Designing an antibody Fv against a Pseudomonas DUF3077 domain-containing protein

Target sequence: MITVETQALLEKSLLRISDLLRCTAAVAYESGENRTGADRDLAFSAVHLLDVIKDEVNLSLSYVEPRLPASTQT

Starting design: VH: EVQLVESGGGLVQPGGSLRLSCAASGFSFRRYEMNWVRQAPGKGLEWVSYISEFSLLIYYADSVKGRFTISRDNAKNSLYLQMNSLRAEDTAVYYCARTYFLNLRGYLFAHWGQGTLVTVSS VL: DIQLTQSPSSLSASVGDRVTITCQASQDSISYLNWYQQKPGKAPKLLIYDASSLETGVPSRFSGSGSGTDFTFTISSLQPEDIATYYCQQTPYPLRTTFGGGTKVEIK

Computed backbone of the complex, before any changes:
């Protein structure tokens, strides 16, 4: 059974992983932009694979309830 | 329900500094990457800056790089733009925009604030 | 960065006319192309994402097409409420985005 505290830590970890995936995709894209032919195709394949990983992180986030501070509700 | 409210615009002399804020409400702010987009009077849209959820990835348009600093405070649900060494060409309405990702391959701005006007003139 | 050249910069058409706007990217990349409508004094509104997908609540008279470097936005039957400026946007990796110069649409 996952506590509210553990759920919040899991959400934070998943959001940090999402941010790191963004960073990694940026590096892979920059590498591919400066290349041609098969080297370019390989770099952009890495970007595609990072997209697939991001989809799995998003799925995991969909199982985790968002945590909102009381002072930000409208 | 989603609200983005920019503030901090005003009149400033060339070479001056100004700090814009964007207050977010009605959604889990820390789950979203954020952008600033500006529009000079009578002109088109110009992207200014991007910041990821935990500020690990930050990008600037070449026109503002080295002069502007984007930041966020997730505890305060706030996005900021520190603008230094302001020039006349920085005169614009500045919008904050919430990024919505379809995936890492593309994103869009479905939610925008109302904008805040920055005027840089002698 | 990718430059987007939008054509025409302005146009006038009659109610009921088919209106076509083009957006040309300076290079082919693994990016998305979106279309926004902006009315005076308002923030932009998303109409089309990923070249051809219609945003929820957007009338079906709006459509988009294209791939690679050449993209087209179409209003099949211009209505009076469609008076606005329209912008294309490209979102390449990494997350630096660019907008076209805009197309102002007016009624004759």
């Amino acid at each position: 059974m996952i506590t509210v505290e553990t759920q919040a830590l899991l959400e934070k970890s998943l959001l940090r992983i999402s941010d790191l995936l963004r960073c990694t995709a940026a590096v892979a894209y920059e590498s591919g932009e400066n290349r041609t032919g098969a080297d370019r195709d390989l770099a952009f394949s890495a970007v595609h694979l990072l997209d697939v990983i991001k989809d799995e992180v998003n799925l995991s986030l969909s199982y985790v309830e968002p945590r909102l501070p009381a002072s930000t509700q409208t | 329900e989603v609200q983005l409210v920019e503030s901090g615009g005003g009149l400033v002399q060339p070479g001056g500094s100004l700090r814009l804020s964007c207050a977010a409400s009605g959604f889990s702010f820390r789950r979203y990457e954020m952008n600033w987009v500006r529009q000079a009077p009578g002109k088109g849209l110009e992207w200014v800056s991007y910041i990821s959820e935990f500020s690990l990835l930050i990008y600037y348009a070449d026109s503002v790089k080295g002069r502007f600093t984007i930041s966020r405070d997730n505890a305060k649900n706030s996005l900021y733009l520190q603008m230094n060494s302001l020039r006349a060409e920085d005169t614009a309405v500045y919008y904050c925009a919430r990024t919505y990702f379809l995936n890492l391959r593309g994103y869009l701005f479905a939610h925008w604030g109302q904008g805040t006007l920055v005027t840089v003139s002698s | 960065d990718i430059q987007l050249t939008q054509s025409p910069s302005s146009l006038s058409a009659s109610v009921g006319d088919r209106v076509t706007i083009t957006c040309q990217a300076s290079q082919d990349s693994i990016s998305y192309l979106n279309w926004y409508q902006q009315k005076p004094g308002k923030a932009p509104k998303l109409l089309i994402y990923d070249a051809s997908s219609l945003e929820t609540g957007v009338p079906s008279r709006f459509s988009g097409s294209g791939s690679g470097t050449d993209f087209t936005f179409t209003i099949s039957s211009l209505q009076p409420e469609d008076i606005a400026t329209y912008y294309c946007q490209q979102t390449p990796y990494p997350l630096r985005t660019t907008f076209g110069g805009g197309t102002k649409v007016e009624i004759k």

The starting Fv sits across the target's helices. Heavy-chain CDR-H1 meets target Glu11 and Leu15, CDR-H2 surrounds target Asp19, and CDR-H3 reaches target Arg22 and Asp51. The light chain rests around target Tyr29. Numbering runs sequentially along each chain, not by an antibody scheme. All structures and binding outcomes here are computed, not measured. Each mutant is made from the incumbent, the best design so far, and compared with it.

1. What's the verdict on heavy-chain Gly26→Thr with Arg31→Pro? Prediction: Unfavourable, with weaker binding. Arg31 forms a salt bridge with target Glu11 and lies against Leu15, while Gly26 only grazes the target. Proline cannot make that bridge, but the mutant's pose is uncertain and either mutation could be responsible.

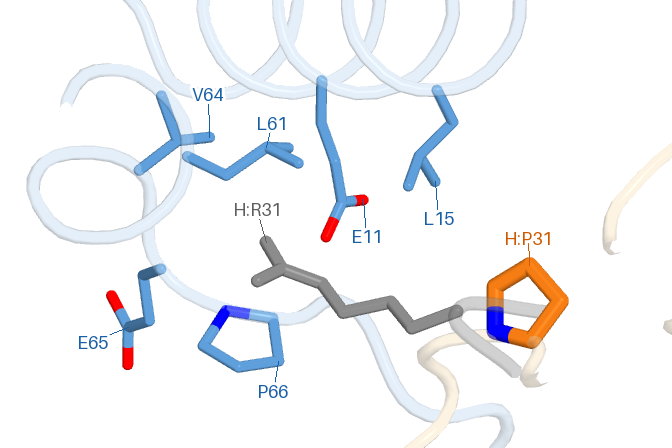
Heavy-chain Arg31→Pro overlaid on the earlier pose near target Glu11 and Leu15, with the old side chain gray, the new one orange and target residues blue. Only one of the repeated predictions is pictured each time, with dashes for its possible hydrogen bonds; the discussion ignores those that don't recur across predictions.

2. Heavy-chain Glu53→Asn would impair recognition of the target. True? Prediction: Not true; recognition would improve. Glu53 holds a negative charge near target Asp19, whereas neutral asparagine just brushes Leu15, Ser18 and Asp19. Relief of repulsion is the likely benefit. This mutant becomes the incumbent.

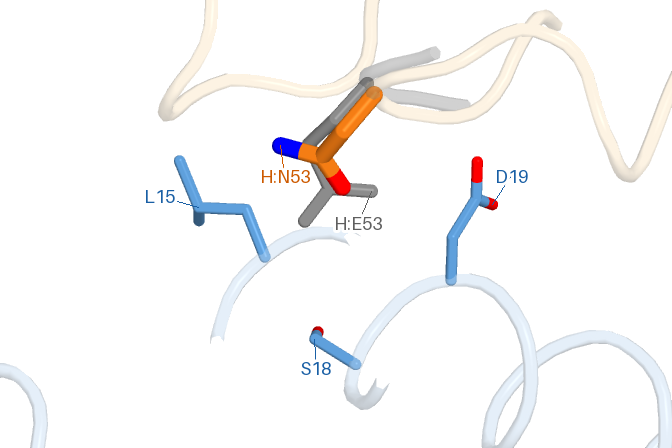
Heavy-chain Glu53→Asn beside target Leu15, Ser18 and Asp19.

3. Would heavy-chain Arg31→His with light-chain Pro94→Val hurt how this binder sticks? Prediction: Yes, it should hurt. Histidine trades the salt bridge to target Glu11 for a hydrogen bond and no longer reaches Val64 or Pro66. Valine keeps proline's contact with target Tyr29 and adds Glu30. Losing arginine's charge and length is a plausible cause, though not an isolated one.

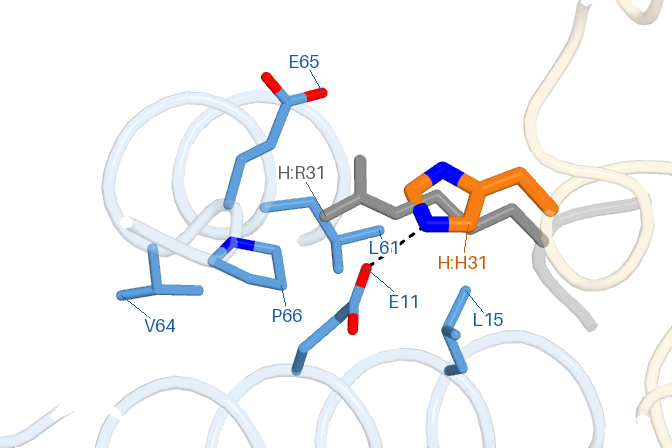
Heavy-chain Arg31→His with target Glu11, Leu15, Val64 and Pro66.

4. What's the verdict on heavy-chain Phe54→Leu, Leu56→Gly and Asn103→Leu with light-chain Ser52→Thr? Prediction: Favourable; binding improves. Leu54 keeps the packing against target Leu15 and Arg16 and adds Asp19. Gly56 gives up packing on target Asp19 and Leu20 but retains its backbone hydrogen bond to Asp19. Neither Leu103 nor Thr52 makes steady contact. The credit cannot be divided, and all four pass into the new incumbent.

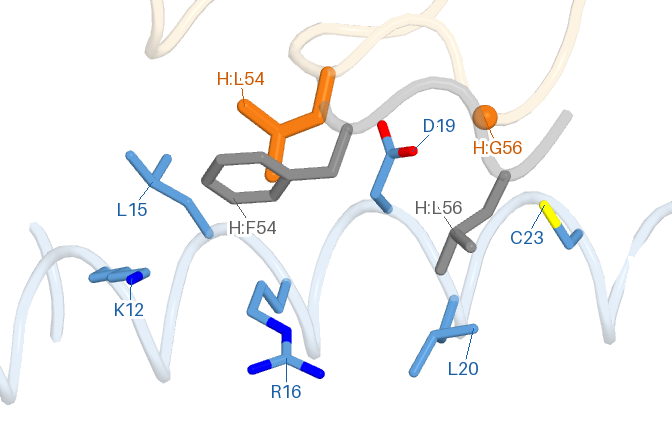
Heavy-chain Phe54→Leu and Leu56→Gly near target Leu15, Arg16, Asp19 and Leu20.

5. Heavy-chain Phe101→Asn would impair recognition. True? Prediction: Not true; recognition stays about steady. The ring lies against target Asn58 and Leu61, while asparagine only skims Arg22, Asp55 and Asn58. That packing seems dispensable here. The incumbent stays.

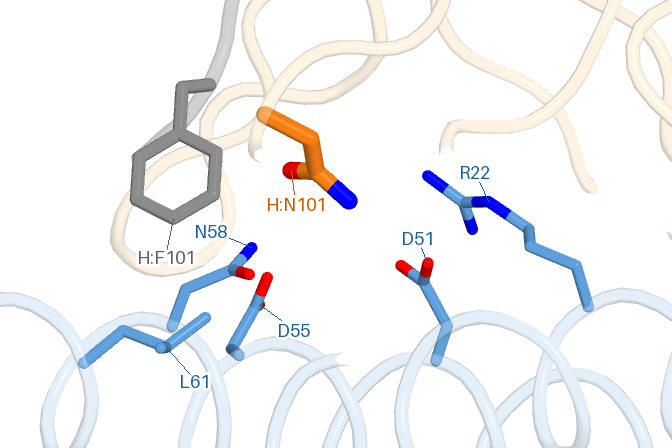
Heavy-chain Phe101→Asn among target Arg22, Asp55, Asn58 and Leu61.

6. Would heavy-chain Leu57→Met with light-chain Ser29→Met hurt binding? Prediction: Yes, it is expected to. Leu57 covers target Arg22, Cys23 and Ala26, and methionine loses Ala26. Light-chain position 29 has no steady contact either way. Branched leucine may fit this patch better, though the two mutations are not separated.

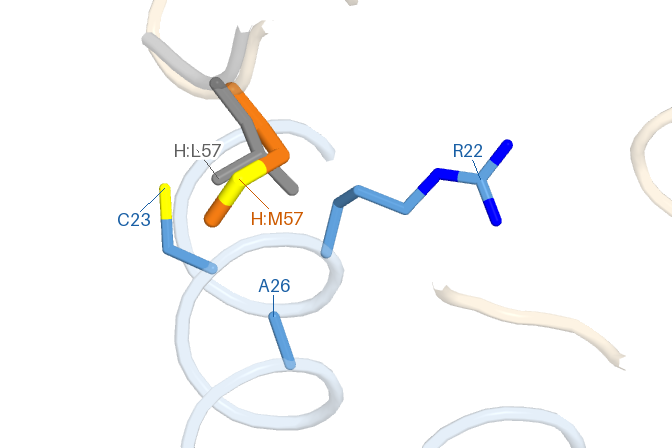
Heavy-chain Leu57→Met against target Arg22, Cys23 and Ala26.

7. What's the verdict on heavy-chain Arg31→Lys, Ser52→Tyr and Gly56→Ala with light-chain Ile30→Trp? Prediction: Strongly unfavourable, with much weaker binding. In the incumbent, Arg31 bridges to target Glu11, Ser52 and the Gly56 backbone hydrogen-bond to target Asp19, and Ile30 rests on target Phe44 and Val47. The large new rings might crowd these sites, but no reliable pose emerges to show the cause.

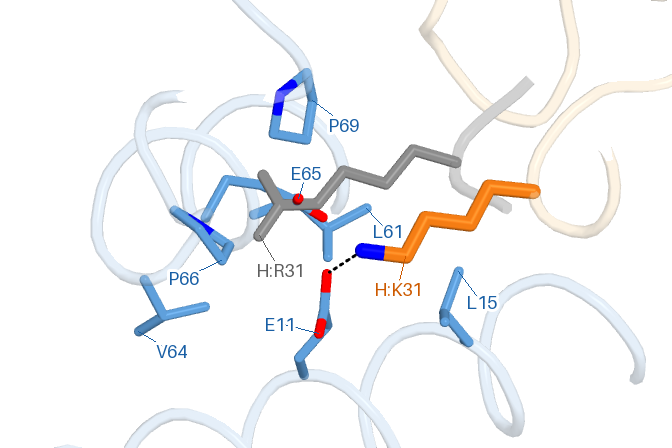
Heavy-chain Arg31→Lys with target Glu11, Leu15, Leu61 and Val64.

8. Heavy-chain Gly56→Phe with Ala110→Asp would impair recognition. True? Prediction: Not true; recognition would improve. Phe56 keeps the backbone bond to target Asp19 and adds packing against Asp19 and Leu20. Position 110 has no steady contact before or after, yet nearby heavy-chain Leu102 settles onto target Asp55 and Leu59, and Leu103 onto Arg22. Either mutation may contribute, and both join the incumbent.

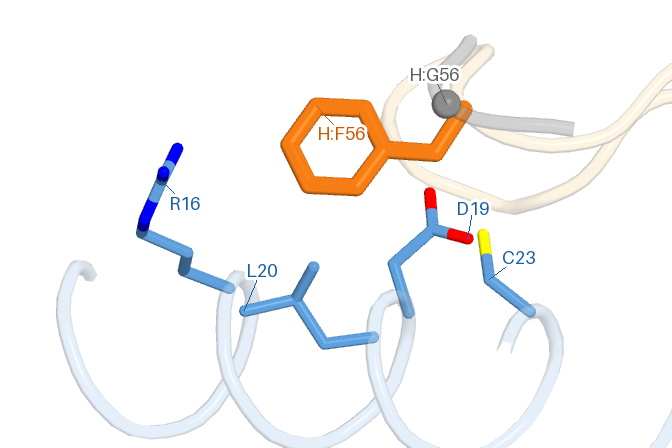
Heavy-chain Gly56→Phe beside target Asp19 and Leu20.

9. Would light-chain Pro94→Leu hurt how the binder sticks? Prediction: No, likely no real effect. Proline touches target Tyr29, whereas leucine lies on Ala25 and Ala26. One nonpolar contact apparently substitutes for another, and the incumbent stands.

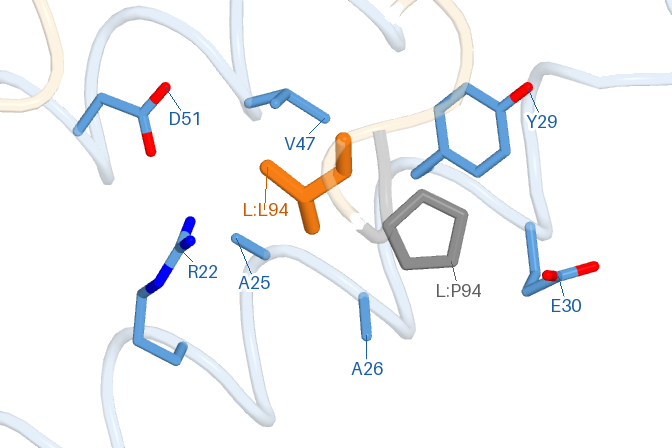
Light-chain Pro94→Leu near target Ala25, Ala26 and Tyr29.

10. What's the verdict on heavy-chain Leu54→Val, Leu57→Tyr and Leu103→Trp with light-chain Leu95→Trp? Prediction: Unfavourable; binding weakens. Val54 loses target Arg16, Tyr57 loses Arg22, and Trp103 moves from target Arg22 and Lys54 to Val52 and Asp55. Trp95 gains target Arg22 and Ala26, but the pose shifts and heavy-chain Arg31 loses its salt bridge. Added bulk may be displacing the binder.

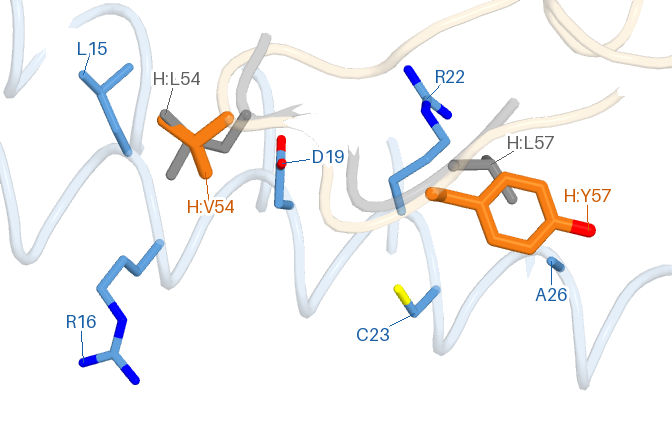
Heavy-chain Leu54→Val and Leu57→Tyr along target Leu15, Arg16, Asp19, Arg22, Cys23 and Ala26.

11. Heavy-chain Leu54→Met, Phe101→Tyr and Leu103→Gly with light-chain Tyr93→Thr would impair recognition. True? Prediction: True, recognition would be impaired. Met54 preserves leucine's contacts, and Tyr101 leaves target Asn58 for Arg22 and Asp51. Gly103 nearly loses touch with the target. Tyr93 spreads over target Arg22, Ala25, Ala26, Tyr29 and Val47, whereas threonine reaches only Tyr29 and Glu30. The smaller side chains at 93 and 103 are plausible causes, neither tested alone.

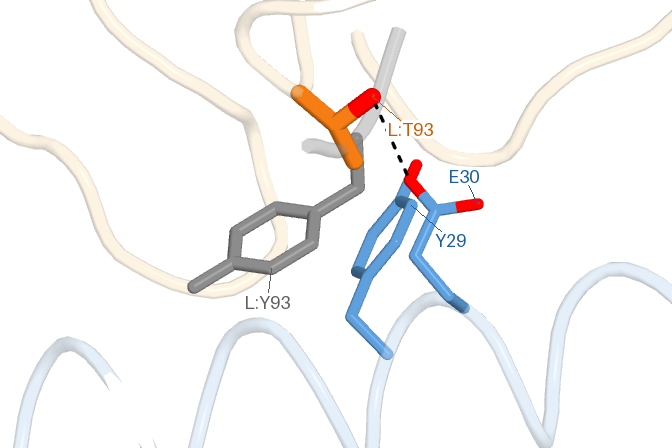
Light-chain Tyr93→Thr near target Tyr29 and Glu30, with the old binder overlaid on the new pose.

12. Would heavy-chain Leu54→Tyr hurt binding? Prediction: Yes, it should hurt badly. Tyrosine keeps target Leu15, Arg16 and the backbone bond to Asp19, but trades packing on Asp19 for Lys12. Farther off, heavy-chain Phe101 loses its bond to target Asn58, and Leu102 leaves Asp55 and Leu59. The larger, polar ring may unsettle the whole fit, although phenylalanine occupied this site earlier.

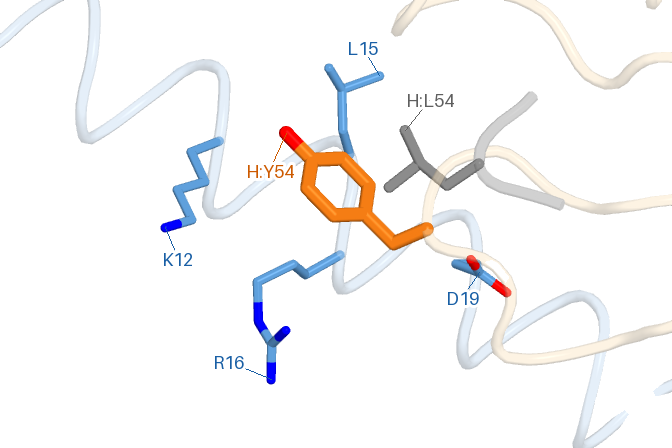
Heavy-chain Leu54→Tyr with target Lys12, Leu15, Arg16 and Asp19.

13. What's the verdict on heavy-chain Phe56→Gly with light-chain Pro92→Phe? Prediction: Neutral; binding is about unchanged. Gly56 sheds the packing on target Asp19 and Leu20 but keeps the backbone bond, and heavy-chain Asn53 gains hydrogen bonds to target Asp19 and Lys54. Position 92 goes from grazing target Tyr29 to no steady contact. The ring at 56 looks optional, unless the mutations offset each other. The incumbent remains.

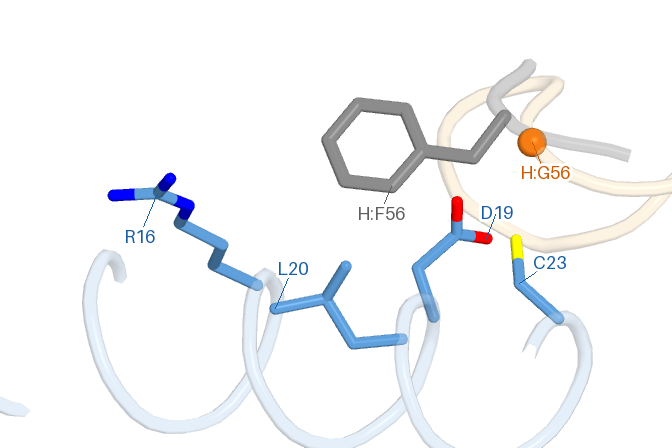
Heavy-chain Phe56→Gly beside target Asp19 and Leu20.

14. Heavy-chain Glu33→Met with Phe101→Pro would impair recognition. True? Prediction: True, and severely so. Methionine still touches target Arg22 but cannot form glutamate's salt bridge. Proline loses the packing and backbone bond to target Asn58, and heavy-chain Leu102 leaves Asp55 and Leu59. Since asparagine was tolerated at 101, lost charge or a constrained backbone is a likelier cause than the missing ring.

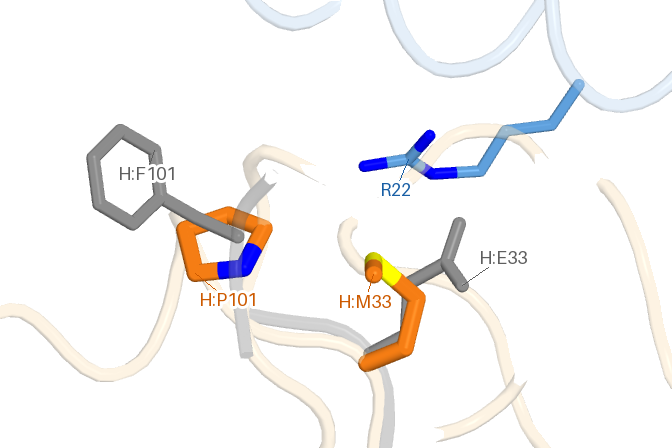
Heavy-chain Glu33→Met and Phe101→Pro near target Arg22, with the old binder overlaid on the new pose.

15. Would heavy-chain Arg30→Gln, Glu33→Ser, Leu102→Ala and Tyr107→Phe hurt binding? Prediction: Yes, they are expected to. Gln30 stays on target Leu15 and removes a like charge near Arg67. However, Ser33 loses the salt bridge to target Arg22, and Phe107 the hydrogen bond to Asp51. Ala102 trades packing on target Asp55 and Leu59 for a backbone bond to Asn58. Together, the losses probably outweigh the gains.

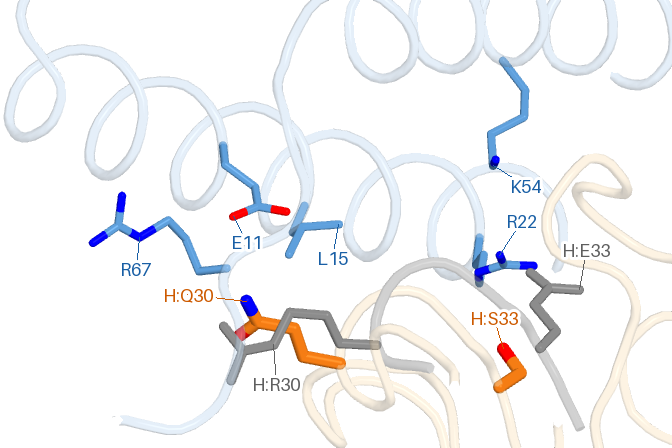
Heavy-chain Arg30→Gln and Glu33→Ser with target Leu15, Arg22 and Arg67.

The best design overall is mutant 8, with a confidently modelled interface and far better predicted binding than the start. It carries heavy-chain Glu53→Asn, Phe54→Leu, Leu56→Phe, Asn103→Leu and Ala110→Asp, plus light-chain Ser52→Thr.

Final design: VH: EVQLVESGGGLVQPGGSLRLSCAASGFSFRRYEMNWVRQAPGKGLEWVSYISNLSFLIYYADSVKGRFTISRDNAKNSLYLQMNSLRAEDTAVYYCARTYFLLLRGYLFDHWGQGTLVTVSS VL: DIQLTQSPSSLSASVGDRVTITCQASQDSISYLNWYQQKPGKAPKLLIYDATSLETGVPSRFSGSGSGTDFTFTISSLQPEDIATYYCQQTPYPLRTTFGGGTKVEIK

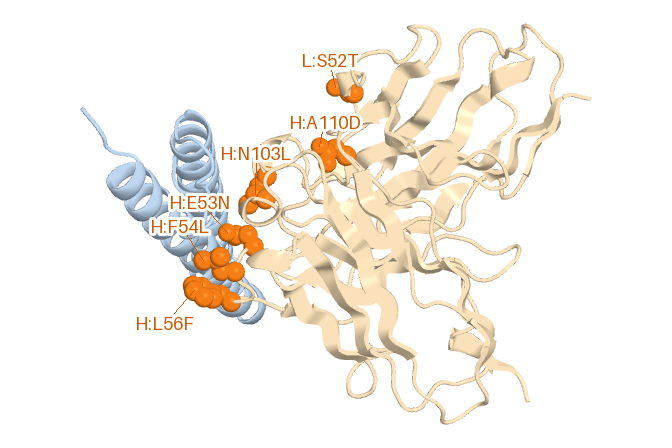
The final complex, with the target pale blue, the binder pale orange and side chains that differ from the start as orange spheres.

What does this target want? The clearest predictions, from single mutations, favor neutral asparagine over glutamate at heavy-chain 53 and leucine over tyrosine at 54. Beside them, target Asp19 takes hydrogen bonds from heavy-chain Ser52 and the backbone of 54 to 56.

Less directly, the predictions favor complementary charges: heavy-chain Arg31 for target Glu11, and heavy-chain Glu33 for target Arg22. They also favor keeping leucines at heavy-chain 57, 102 and 103 for packing, heavy-chain Tyr107 for its bond to target Asp51, and light-chain Ile30 and Tyr93 over the patch around target Tyr29 and Val47. Heavy-chain 56 and 101 and light-chain 94 appear more forgiving. The predictions argue against an acid beside target Asp19, giving up either salt bridge, proline at heavy-chain 31 or 101, and adding several bulky rings at once.